The binder covers a largely helical surface of a Pseudomonas short-chain dehydrogenase, where exposed hydrophobic side chains lie among glutamates, with an acidic loop at one edge.

Target sequence: MGDVIALEGCQVVQPCEPQMDELTHVLLLEVLTSLVQMRDQETDALRHANLASVTSSLGSIISRHEPQEGA

Starting antibody Fv: VH: QVQLVESGGGVVKPGGSLRVSCVVSGFAINIHATHWVRQAPGKGLEWVSSISGPLGTINYAESVKGRFTISRDNAKNSLYLQMNSLRAEDTAVYYCARSQARIRSLHALDPWGQGTLVTVSS VL: QAVVTQPPSVSGAPGQRVIISCTGSGSNSGDEIFFHWYQQLPGTAPKLLIYGNNKRPSGVPDRFSGSKSGTSASLAITGLQAEDEADYYCQSSSLSNPGVFGGGTKLTVL

Co-folded model of the target and the binder:
Amino acid sequence: MGDVIALEGCQVVQPCEPQMDELTHVLLLEVLTSLVQMRDQETDALRHANLASVTSSLGSIISRHEPQEGA
Amino acid sequence: QVQLVESGGGVVKPGGSLRVSCVVSGFAINIHATHWVRQAPGKGLEWVSSISGPLGTINYAESVKGRFTISRDNAKNSLYLQMNSLRAEDTAVYYCARSQARIRSLHALDPWGQGTLVTVSS
Amino acid sequence: QAVVTQPPSVSGAPGQRVIISCTGSGSNSGDEIFFHWYQQLPGTAPKLLIYGNNKRPSGVPDRFSGSKSGTSASLAITGLQAEDEADYYCQSSSLSNPGVFGGGTKLTVL
């Protein structure tokens, strides 16, 4: 089958999110937790709302591509 | 396989200092976060401190801030906890443990070491 | 700081089902809260039993299960066996908080 979206190891019925390698995932999660700390320290309502939006979006991206834990 | 082995526990007077160590094998401490958790005799678990993997971000429980210092030696794959100004309430078994960098299991601790006993008494 | 509360003890007869509750105080930040559970047999280090609310690590029997409702979590143990007699700890965690342990629950098998 010529799968133009290159869903390696996935069945055609379901979309498959490519998983990040371990080091990339770890670094992104550490960036996320740093941004969460900045959000929690922010006292300006607009900047806080912007950081909340950024951290929520990044968290969703990381979660969709999170590598499987060891069996 | 992943192992964590603590050492350096002992008896120390109040106001004294002690360093406990944790030698890690089976994973790199500059990749996965490592934690100290303590358990006073007959009591529950209390998280003490952690250091993250690549960035080395450090966190402390409020009860130990300013008295305890977590550190690591990546070349020796070893984690340390320097404990200063020790108090009787610091008496506990000190465990080291790993957490995986996963949102869905954030701060879940697996595996644990066997623990090392620190007794603070006059 | 988040606070997590567990009953100090629970008991059950062999073969029965017990539930250990874990009640959190909630999160100021609105971040998702995850619950983990640990079993500590007498004289041993804690062992991860349930993570991410309801997932079992390899080697944990399926008679152990976890669930979450809002800011509370439950550990259910079915088919209770004598070797389940242990202390059980819940831990809550989120992006903004390092894990916070409950006070522990002693399970007695009658």
């Amino acid at each position: 089958m010529g799968d133009v979206i290159a869903l390696e190891g996935c069945q055609v019925v379901q979309p498959c999110e490519p998983q990040m390698d371990e080091l990339t995932h770890v670094l992104l999660l550490e960036v996320l937790t740093s941004l969460v700390q900045m959000r929690d320290q922010e006292t300006d309502a607009l900047r806080h709302a912007n950081l909340a939006s950024v951290t929520s979006s990044l968290g969703s991206i990381i979660s969709r591509h999170e590598p499987q834990e060891g069996a | 396989q992943v192992q964590l082995v603590e050492s350096g526990g002992g008896v120390v007077k109040p106001g004294g200092s002690l360093r406990v160590s944790c030698v890690v094998s089976g994973f790199a401490i500059n990749i996965h976060a490592t934690h100290w958790v303590r358990q006073a005799p007959g009591k529950g678990l209390e998280w003490v401190s952690s250091i993250s993997g690549p960035l080395g971000t450090i966190n402390y429980a409020e009860s130990v801030k300013g008295r305890f210092t977590i550190s690591r030696d990546n070349a020796k794959n070893s984690l340390y906890l320097q404990m200063n100004s020790l108090r009787a309430e610091d008496t506990a078994v000190y465990y080291c443990a790993r957490s995986q960098a996963r949102i869905r299991s954030l701060h879940a601790l697996d595996p644990w070491g066997q623990g090392t006993l620190v007794t603070v008494s006059s | 700081q988040a606070v997590v509360t567990q009953p100090p003890s629970v008991s059950g007869a062999p073969g029965q089902r017990v539930i250990i509750s874990c009640t959190g105080s909630g999160s100021n930040s609105g971040d998702e809260i995850f619950f983990h559970w640990y079993q500590q047999l007498p004289g041993t280090a804690p062992k991860l039993l349930i993570y991410g609310n309801n997932k079992r690590p390899s080697g944990v029997p399926d008679r152990f299960s976890g669930s979450k409702s809002g800011t509370s979590a439950s550990l259910a143990i079915t088919g209770l066996q004598a070797e389940d007699e242990a202390d059980y700890y819940c831990q809550s965690s989120s992006l903004s908080n390092p894990g916070v342990f409950g006070g522990g629950t002693k399970l007695t098998v009658l």

All structures and binding effects here are computed and would need testing at the bench. Binder residues are labelled HC (heavy chain) or LC (light chain) and numbered sequentially along each chain; unlabelled residues are the target's. The starting design is the first running best.

The first variant is HC I103->V/HC S105->R/LC Y51->N. In CDR-H3, HC I103 nestles against L29, G59, I62 and S63, and HC S105 grazes E69, to which framework residue LC Y51 hydrogen-bonds. Once these replacements are introduced, the predicted interaction weakens. HC R105 and LC K55 form salt bridges with E69, but LC N51 loses contact and valine no longer reaches L29, G59 or S63. The new charge pairs apparently cannot repay the lost packing.

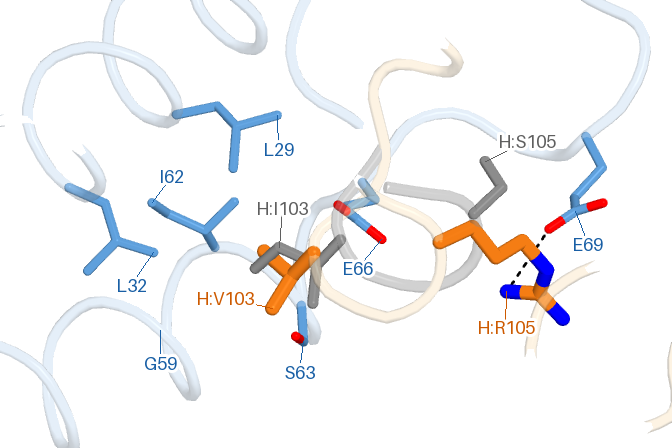
HC I103->V/HC S105->R near L29, I62, E66 and E69, with old side chains gray, new ones orange and target residues blue. Dashes in these pictures mark polar contacts in a single prediction; some don't hold up in repeat predictions, and the text doesn't count them.

In HC L106->Y/LC S29->W, the original residues only skim the target, HC L106 at L29 and LC S29 at R39 and D40. In simulations, this variant is predicted to bind about as favorably as the running best, which stays. Tyrosine rests against L29, but tryptophan finds no steady partner and HC I103 loses G59, so the added bulk seems to gain little.

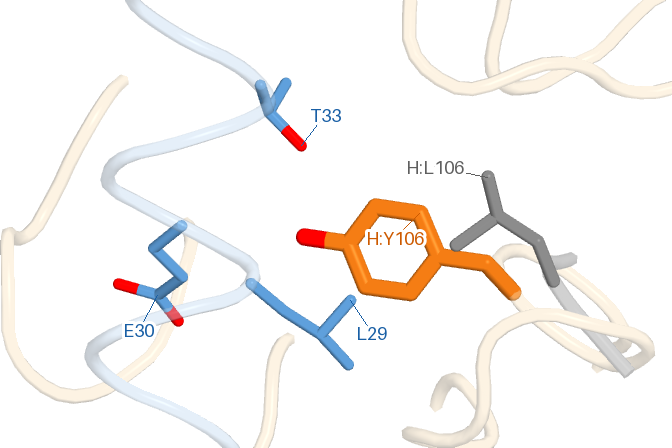
HC L106->Y beside L29, E30 and T33.

HC R102->Y/LC Y51->H replaces LC Y51 and an arginine that pairs with E22, hydrogen-bonds to the P67 backbone and lies along H25, E66, P67 and E69. Next to the running best, it is predicted to bind about equally well and is not kept. Tyrosine keeps the packing without the polar bonds, and histidine preserves the bond to E69. Covering this surface may matter more at HC 102 than charge does.

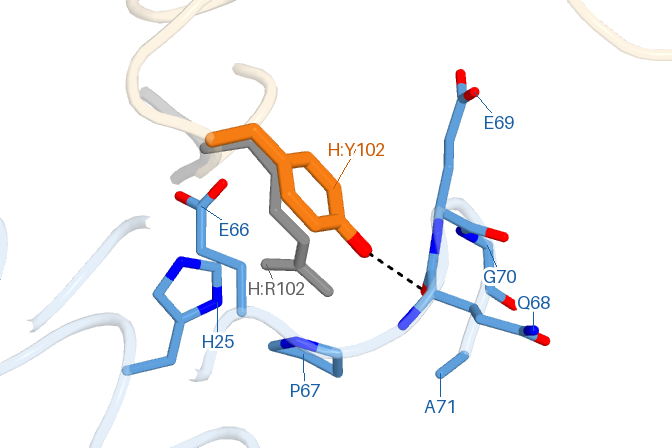
HC R102->Y with H25 and the loop around E66 to E69.

HC P54->L/HC Q100->R/HC I103->L alters a CDR-H2 proline lying on V26, L27 and E30, a glutamine brushing E69, and the isoleucine beside L29 and I62. Once these replacements are made, the modelled interaction is strengthened, giving a new running best. HC R100 forms a salt bridge with E69, which LC Y51 releases, and HC L103 retains most of the earlier packing. HC L54 adds a backbone hydrogen bond to E30, which proline, lacking an amide hydrogen, cannot donate. Any of these may contribute.

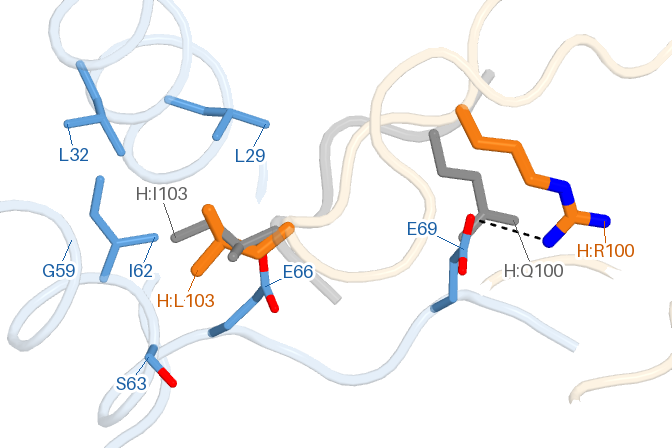
HC I103->L/HC Q100->R among L29, I62, S63, E66 and E69.

HC N30->S/HC I31->V/HC T57->E changes peripheral residues: HC N30 has no steady contact, HC I31 grazes V26 and E30, and HC T57 grazes S34 and Q37. With this set introduced, the computed interaction strengthens, and all are carried forward. HC S30 stays uninvolved, HC V31 meets L23, and HC E57 accepts a hydrogen bond from S34. These contacts plausibly outweigh bonds lost elsewhere to Q37 and R39.

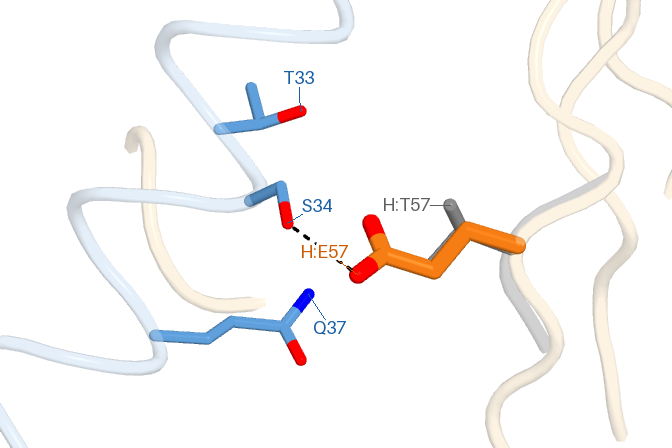
HC T57->E next to T33, S34 and Q37.

In HC N59->R/LC D31->Y, the asparagine is in slight contact with Q37, while the CDR-L1 aspartate forms a salt bridge with R39. In simulations, this variant is predicted to bind less favorably than the running best. Arginine leans on Q37 and tyrosine on V36, probably a poor exchange for the charge pair.

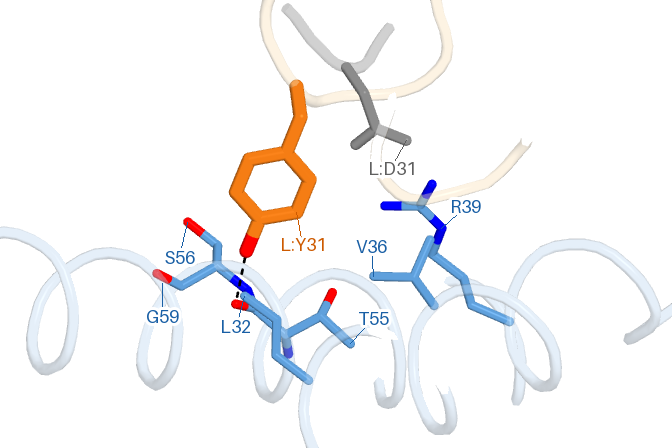
LC D31->Y near L32, V36 and R39.

HC S52->R/LC S29->N replaces a serine hydrogen-bonded to E30 and another at the fringe of R39 and D40. It is predicted to bind worse than the running best. LC N29 remains marginal. Arginine bonds to T33 and Q37 instead of E30, and HC E57 loses its packing with S34, suggesting that a long side chain crowds this spot.

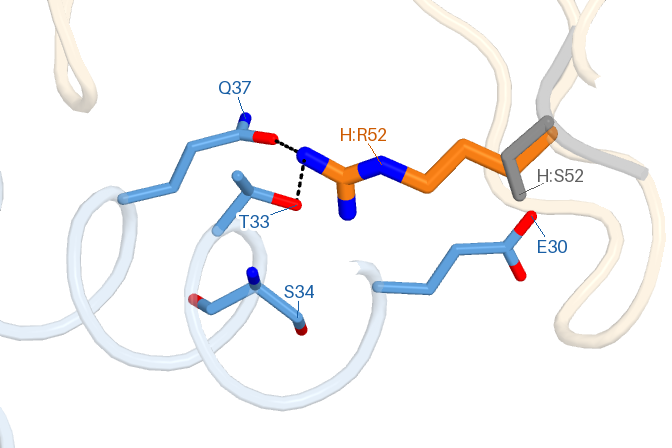
HC S52->R with E30, T33, S34 and Q37.

HC S52->E/HC L54->Y/HC E57->Q changes the CDR-H2 residues that hold E30, V26 with L27, and S34, respectively. Once they are replaced, the modelled interaction is undermined. Tyrosine extends to L23 and glutamine bonds to both S34 and Q37, but HC E52 puts a negative charge beside E30. That repulsion is the likeliest cause.

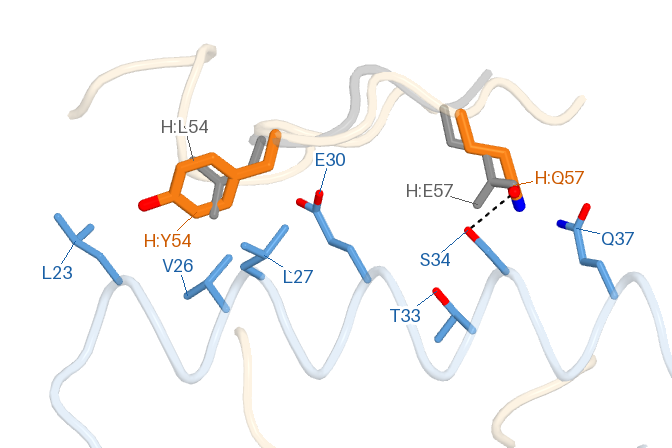
HC L54->Y/HC E57->Q along L23, V26, L27, S34 and Q37.

In HC G56->L/HC N59->Y/LC Y51->W, the outgoing residues make only glancing contact with E30, Q37 and E69, respectively. With these introduced, the predicted interaction weakens sharply. The rings settle against Q37 and E69, HC L56 finds no partner, and HC L106 loses L29. The contacts hardly explain so large a drop; perhaps the loop needs glycine's conformational freedom.

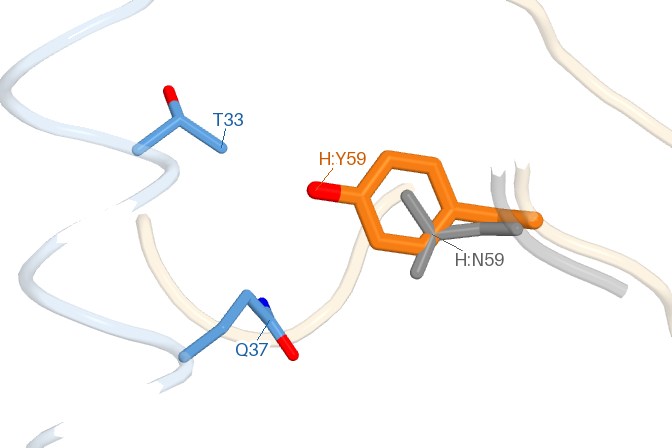
HC N59->Y beside T33 and Q37.

HC G53->R/HC N59->Y/HC R102->Y replaces a glycine whose backbone bonds to E30, the asparagine near Q37, and the arginine bridging E22 and the loop. In simulations, the variant is expected to bind far less favorably than the running best. HC Y59 scarcely reaches Q37, and HC Y102 packs as it did earlier. HC R53 gains a salt bridge with E30, but backbone bonds from HC 53 and HC 54 disappear, suggesting a distorted CDR-H2.

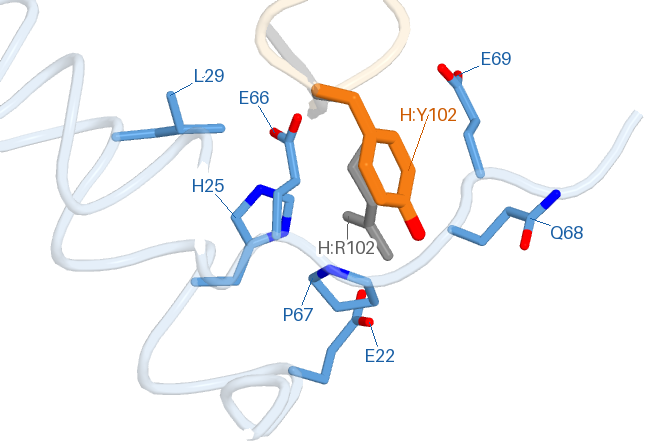
HC R102->Y among E22, H25, E66, P67 and E69.

In HC E57->R/HC A101->L/LC S29->V, the glutamate bonds to S34, the alanine's backbone bonds to H25, and the serine skims R39 and D40. Next to the running best, predicted binding is worse. Leucine keeps the H25 bond and reaches V26, while valine touches nothing steadily. Arginine trades the S34 bond for one to Q37, which may be the cost, though the contacts leave this unclear.

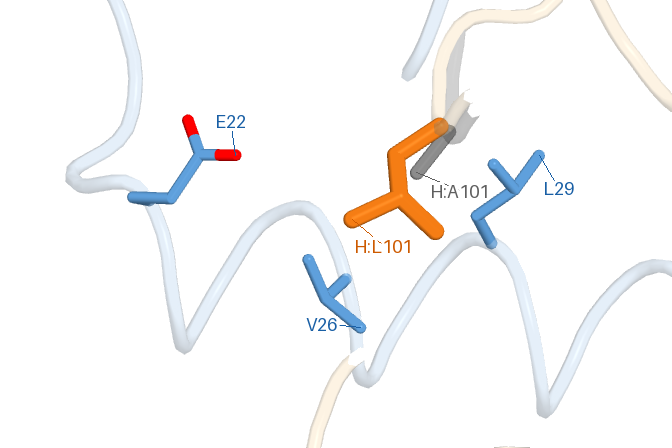
HC A101->L near E22, V26 and L29.

HC L54->R/HC R102->F/LC S29->N revisits the leucine on V26 and L27, the arginine paired with E22, and the serine near D40. Once these replacements are made, the computed interaction is roughly preserved, and the running best stands. HC R54 loses V26 and HC G53 its bond to E30, while LC N29 bonds to D40. Phenylalanine covers H25 and the loop, again suggesting that the E22 salt bridge is dispensable.

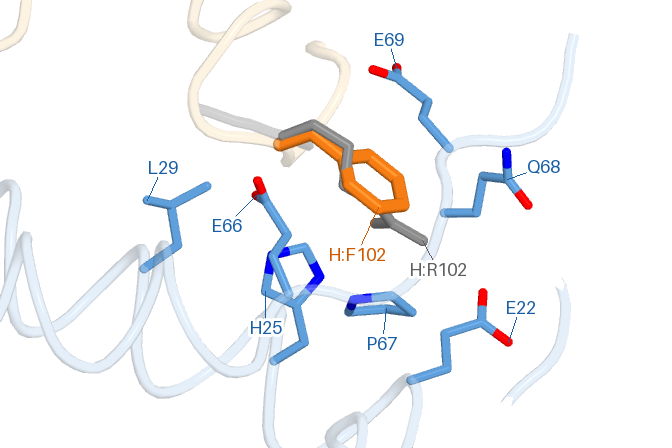
HC R102->F with E22, H25, E66, P67 and E69.

HC S52->T/LC N97->I replaces the serine bonded to E30 and a CDR-L3 asparagine without steady contact. With this pair introduced, the predicted interaction strengthens, and it becomes the running best. Threonine keeps the hydrogen bond, HC L54 now also lies against E30, and isoleucine just brushes Q37. Threonine's extra methyl may tighten the fit, although its effect cannot be separated from the isoleucine's.

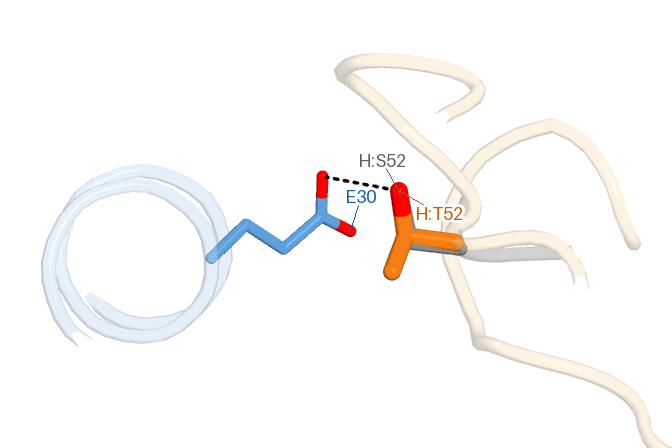
HC S52->T beside E30.

In HC L54->V/HC N59->R/LC Y51->G, the leucine covers V26, L27 and E30, while the others graze Q37 and E69. In simulations, this variant is predicted to bind less favorably than the running best. Valine falls short of V26, arginine adds little, and glycine loses contact. HC L106 also leaves T33 and LC D31 nears the like-charged D40, so the loss may be spread across the interface.

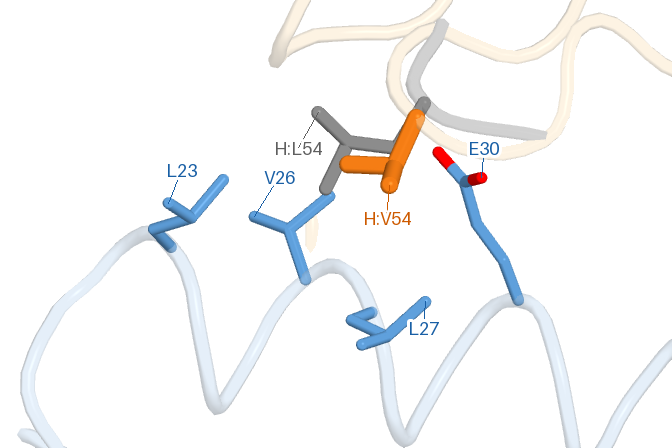
HC L54->V with L23, V26, L27 and E30.

HC L54->M/HC R102->H changes that same leucine and the arginine spanning E22, H25 and the loop. It is predicted to bind about as well as the running best and is not adopted. Methionine reproduces leucine's contacts, and histidine lies against H25 while bonding to E66 and the P67 backbone. Both seem adequate substitutes, although HC A101 loses its bond to H25.

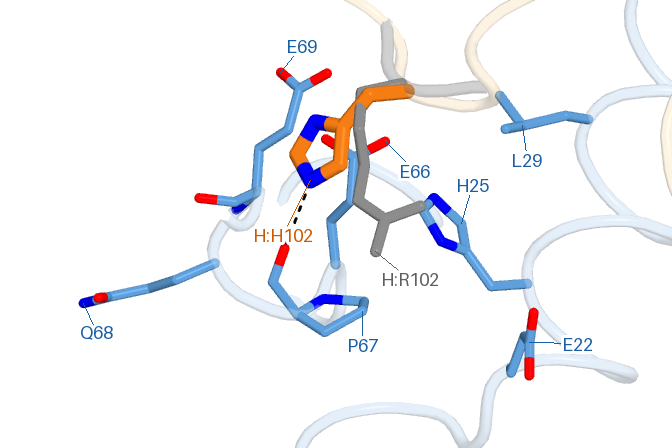
HC R102->H among E22, H25, E66, P67 and E69.

In HC A101->W/HC S105->K/LC S29->Q, the alanine's backbone holds H25, HC S105 skims E69, and LC S29 by now hydrogen-bonds to R39. Once they are replaced, the modelled interaction is severely undermined. Lysine pairs with E69, and glutamine contacts R39, D40 and H48. Tryptophan lies on L29 and E30, while the H25 bond and the contact of HC L106 with L29 vanish. Its bulk may displace CDR-H3.

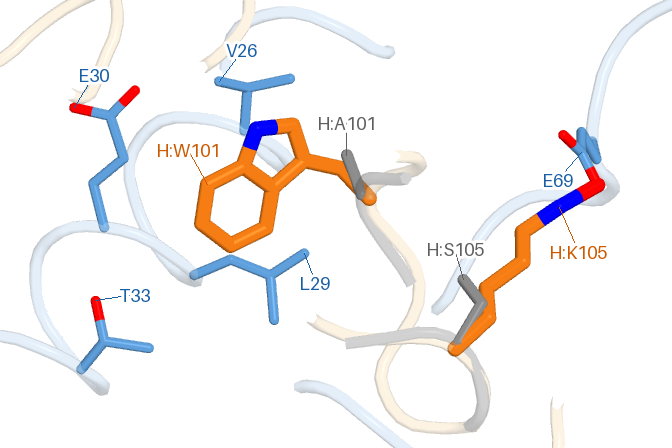
HC A101->W/HC S105->K near V26, L29, E30 and E69.

HC T52->R/HC L54->F/LC D31->Y replaces the threonine bonded to E30, the leucine over V26 and L27, and the aspartate paired with R39. With these introduced, the predicted interaction weakens greatly. Phenylalanine adds L23, but arginine spreads over T33 and S34, loosening HC E57, and tyrosine abandons R39. Crowding and the lost salt bridge probably both count.

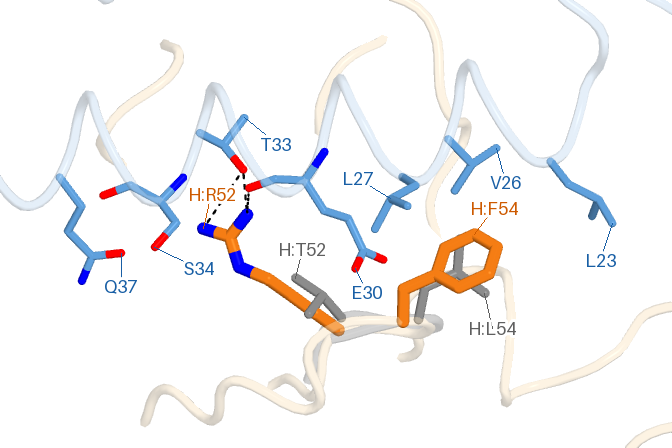
HC L54->F/HC T52->R along L23, V26, L27, E30, T33 and S34.

The best design overall carries HC N30->S/HC I31->V/HC S52->T/HC P54->L/HC T57->E/HC Q100->R/HC I103->L/LC N97->I. It is predicted to bind far better than the starting design, with a confidently modelled interface.

Final sequence: VH: QVQLVESGGGVVKPGGSLRVSCVVSGFAISVHATHWVRQAPGKGLEWVSSITGLLGEINYAESVKGRFTISRDNAKNSLYLQMNSLRAEDTAVYYCARSRARLRSLHALDPWGQGTLVTVSS VL: QAVVTQPPSVSGAPGQRVIISCTGSGSNSGDEIFFHWYQQLPGTAPKLLIYGNNKRPSGVPDRFSGSKSGTSASLAITGLQAEDEADYYCQSSSLSIPGVFGGGTKLTVL

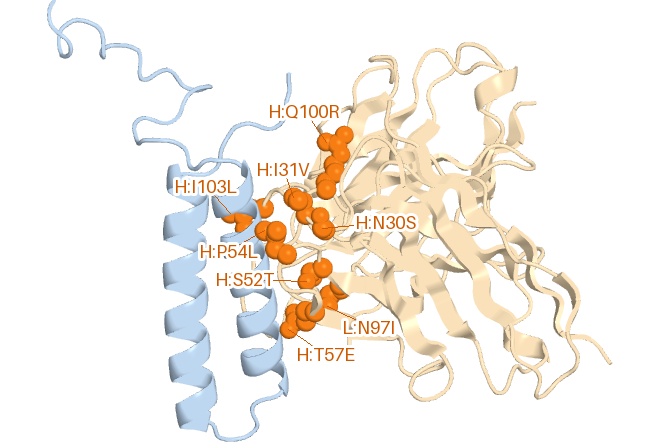
The whole final complex, with the target pale blue, the binder pale orange and side chains that differ from the start as orange spheres.

The predictions favor a CDR-H2 that surrounds E30 with a small hydroxyl side chain at HC 52 and backbone hydrogen bonds from HC 53 to HC 55, with glycine kept at HC 53 and HC 56. Leucine or methionine at HC 54 suits V26 and L27, and glutamate at HC 57 suits S34. In CDR-H3, they favor arginine at HC 100 for E69, a small residue at HC 101, and leucine at HC 103 against L29 and I62. HC 102 accepts arginine or an aromatic ring over H25 and the loop. The light chain contributes LC D31 opposite R39 and LC L95 against L32 and V36.

Because replacements came in groups, the cautions are inferences. Predicted binding falls in variants with long or charged residues at HC 52, bulk at HC 59 or HC 101, a positive charge at HC 105, or tyrosine at LC 31. Even on this acidic surface, an extra salt bridge seems worthwhile only when the neighboring packing and backbone bonds survive.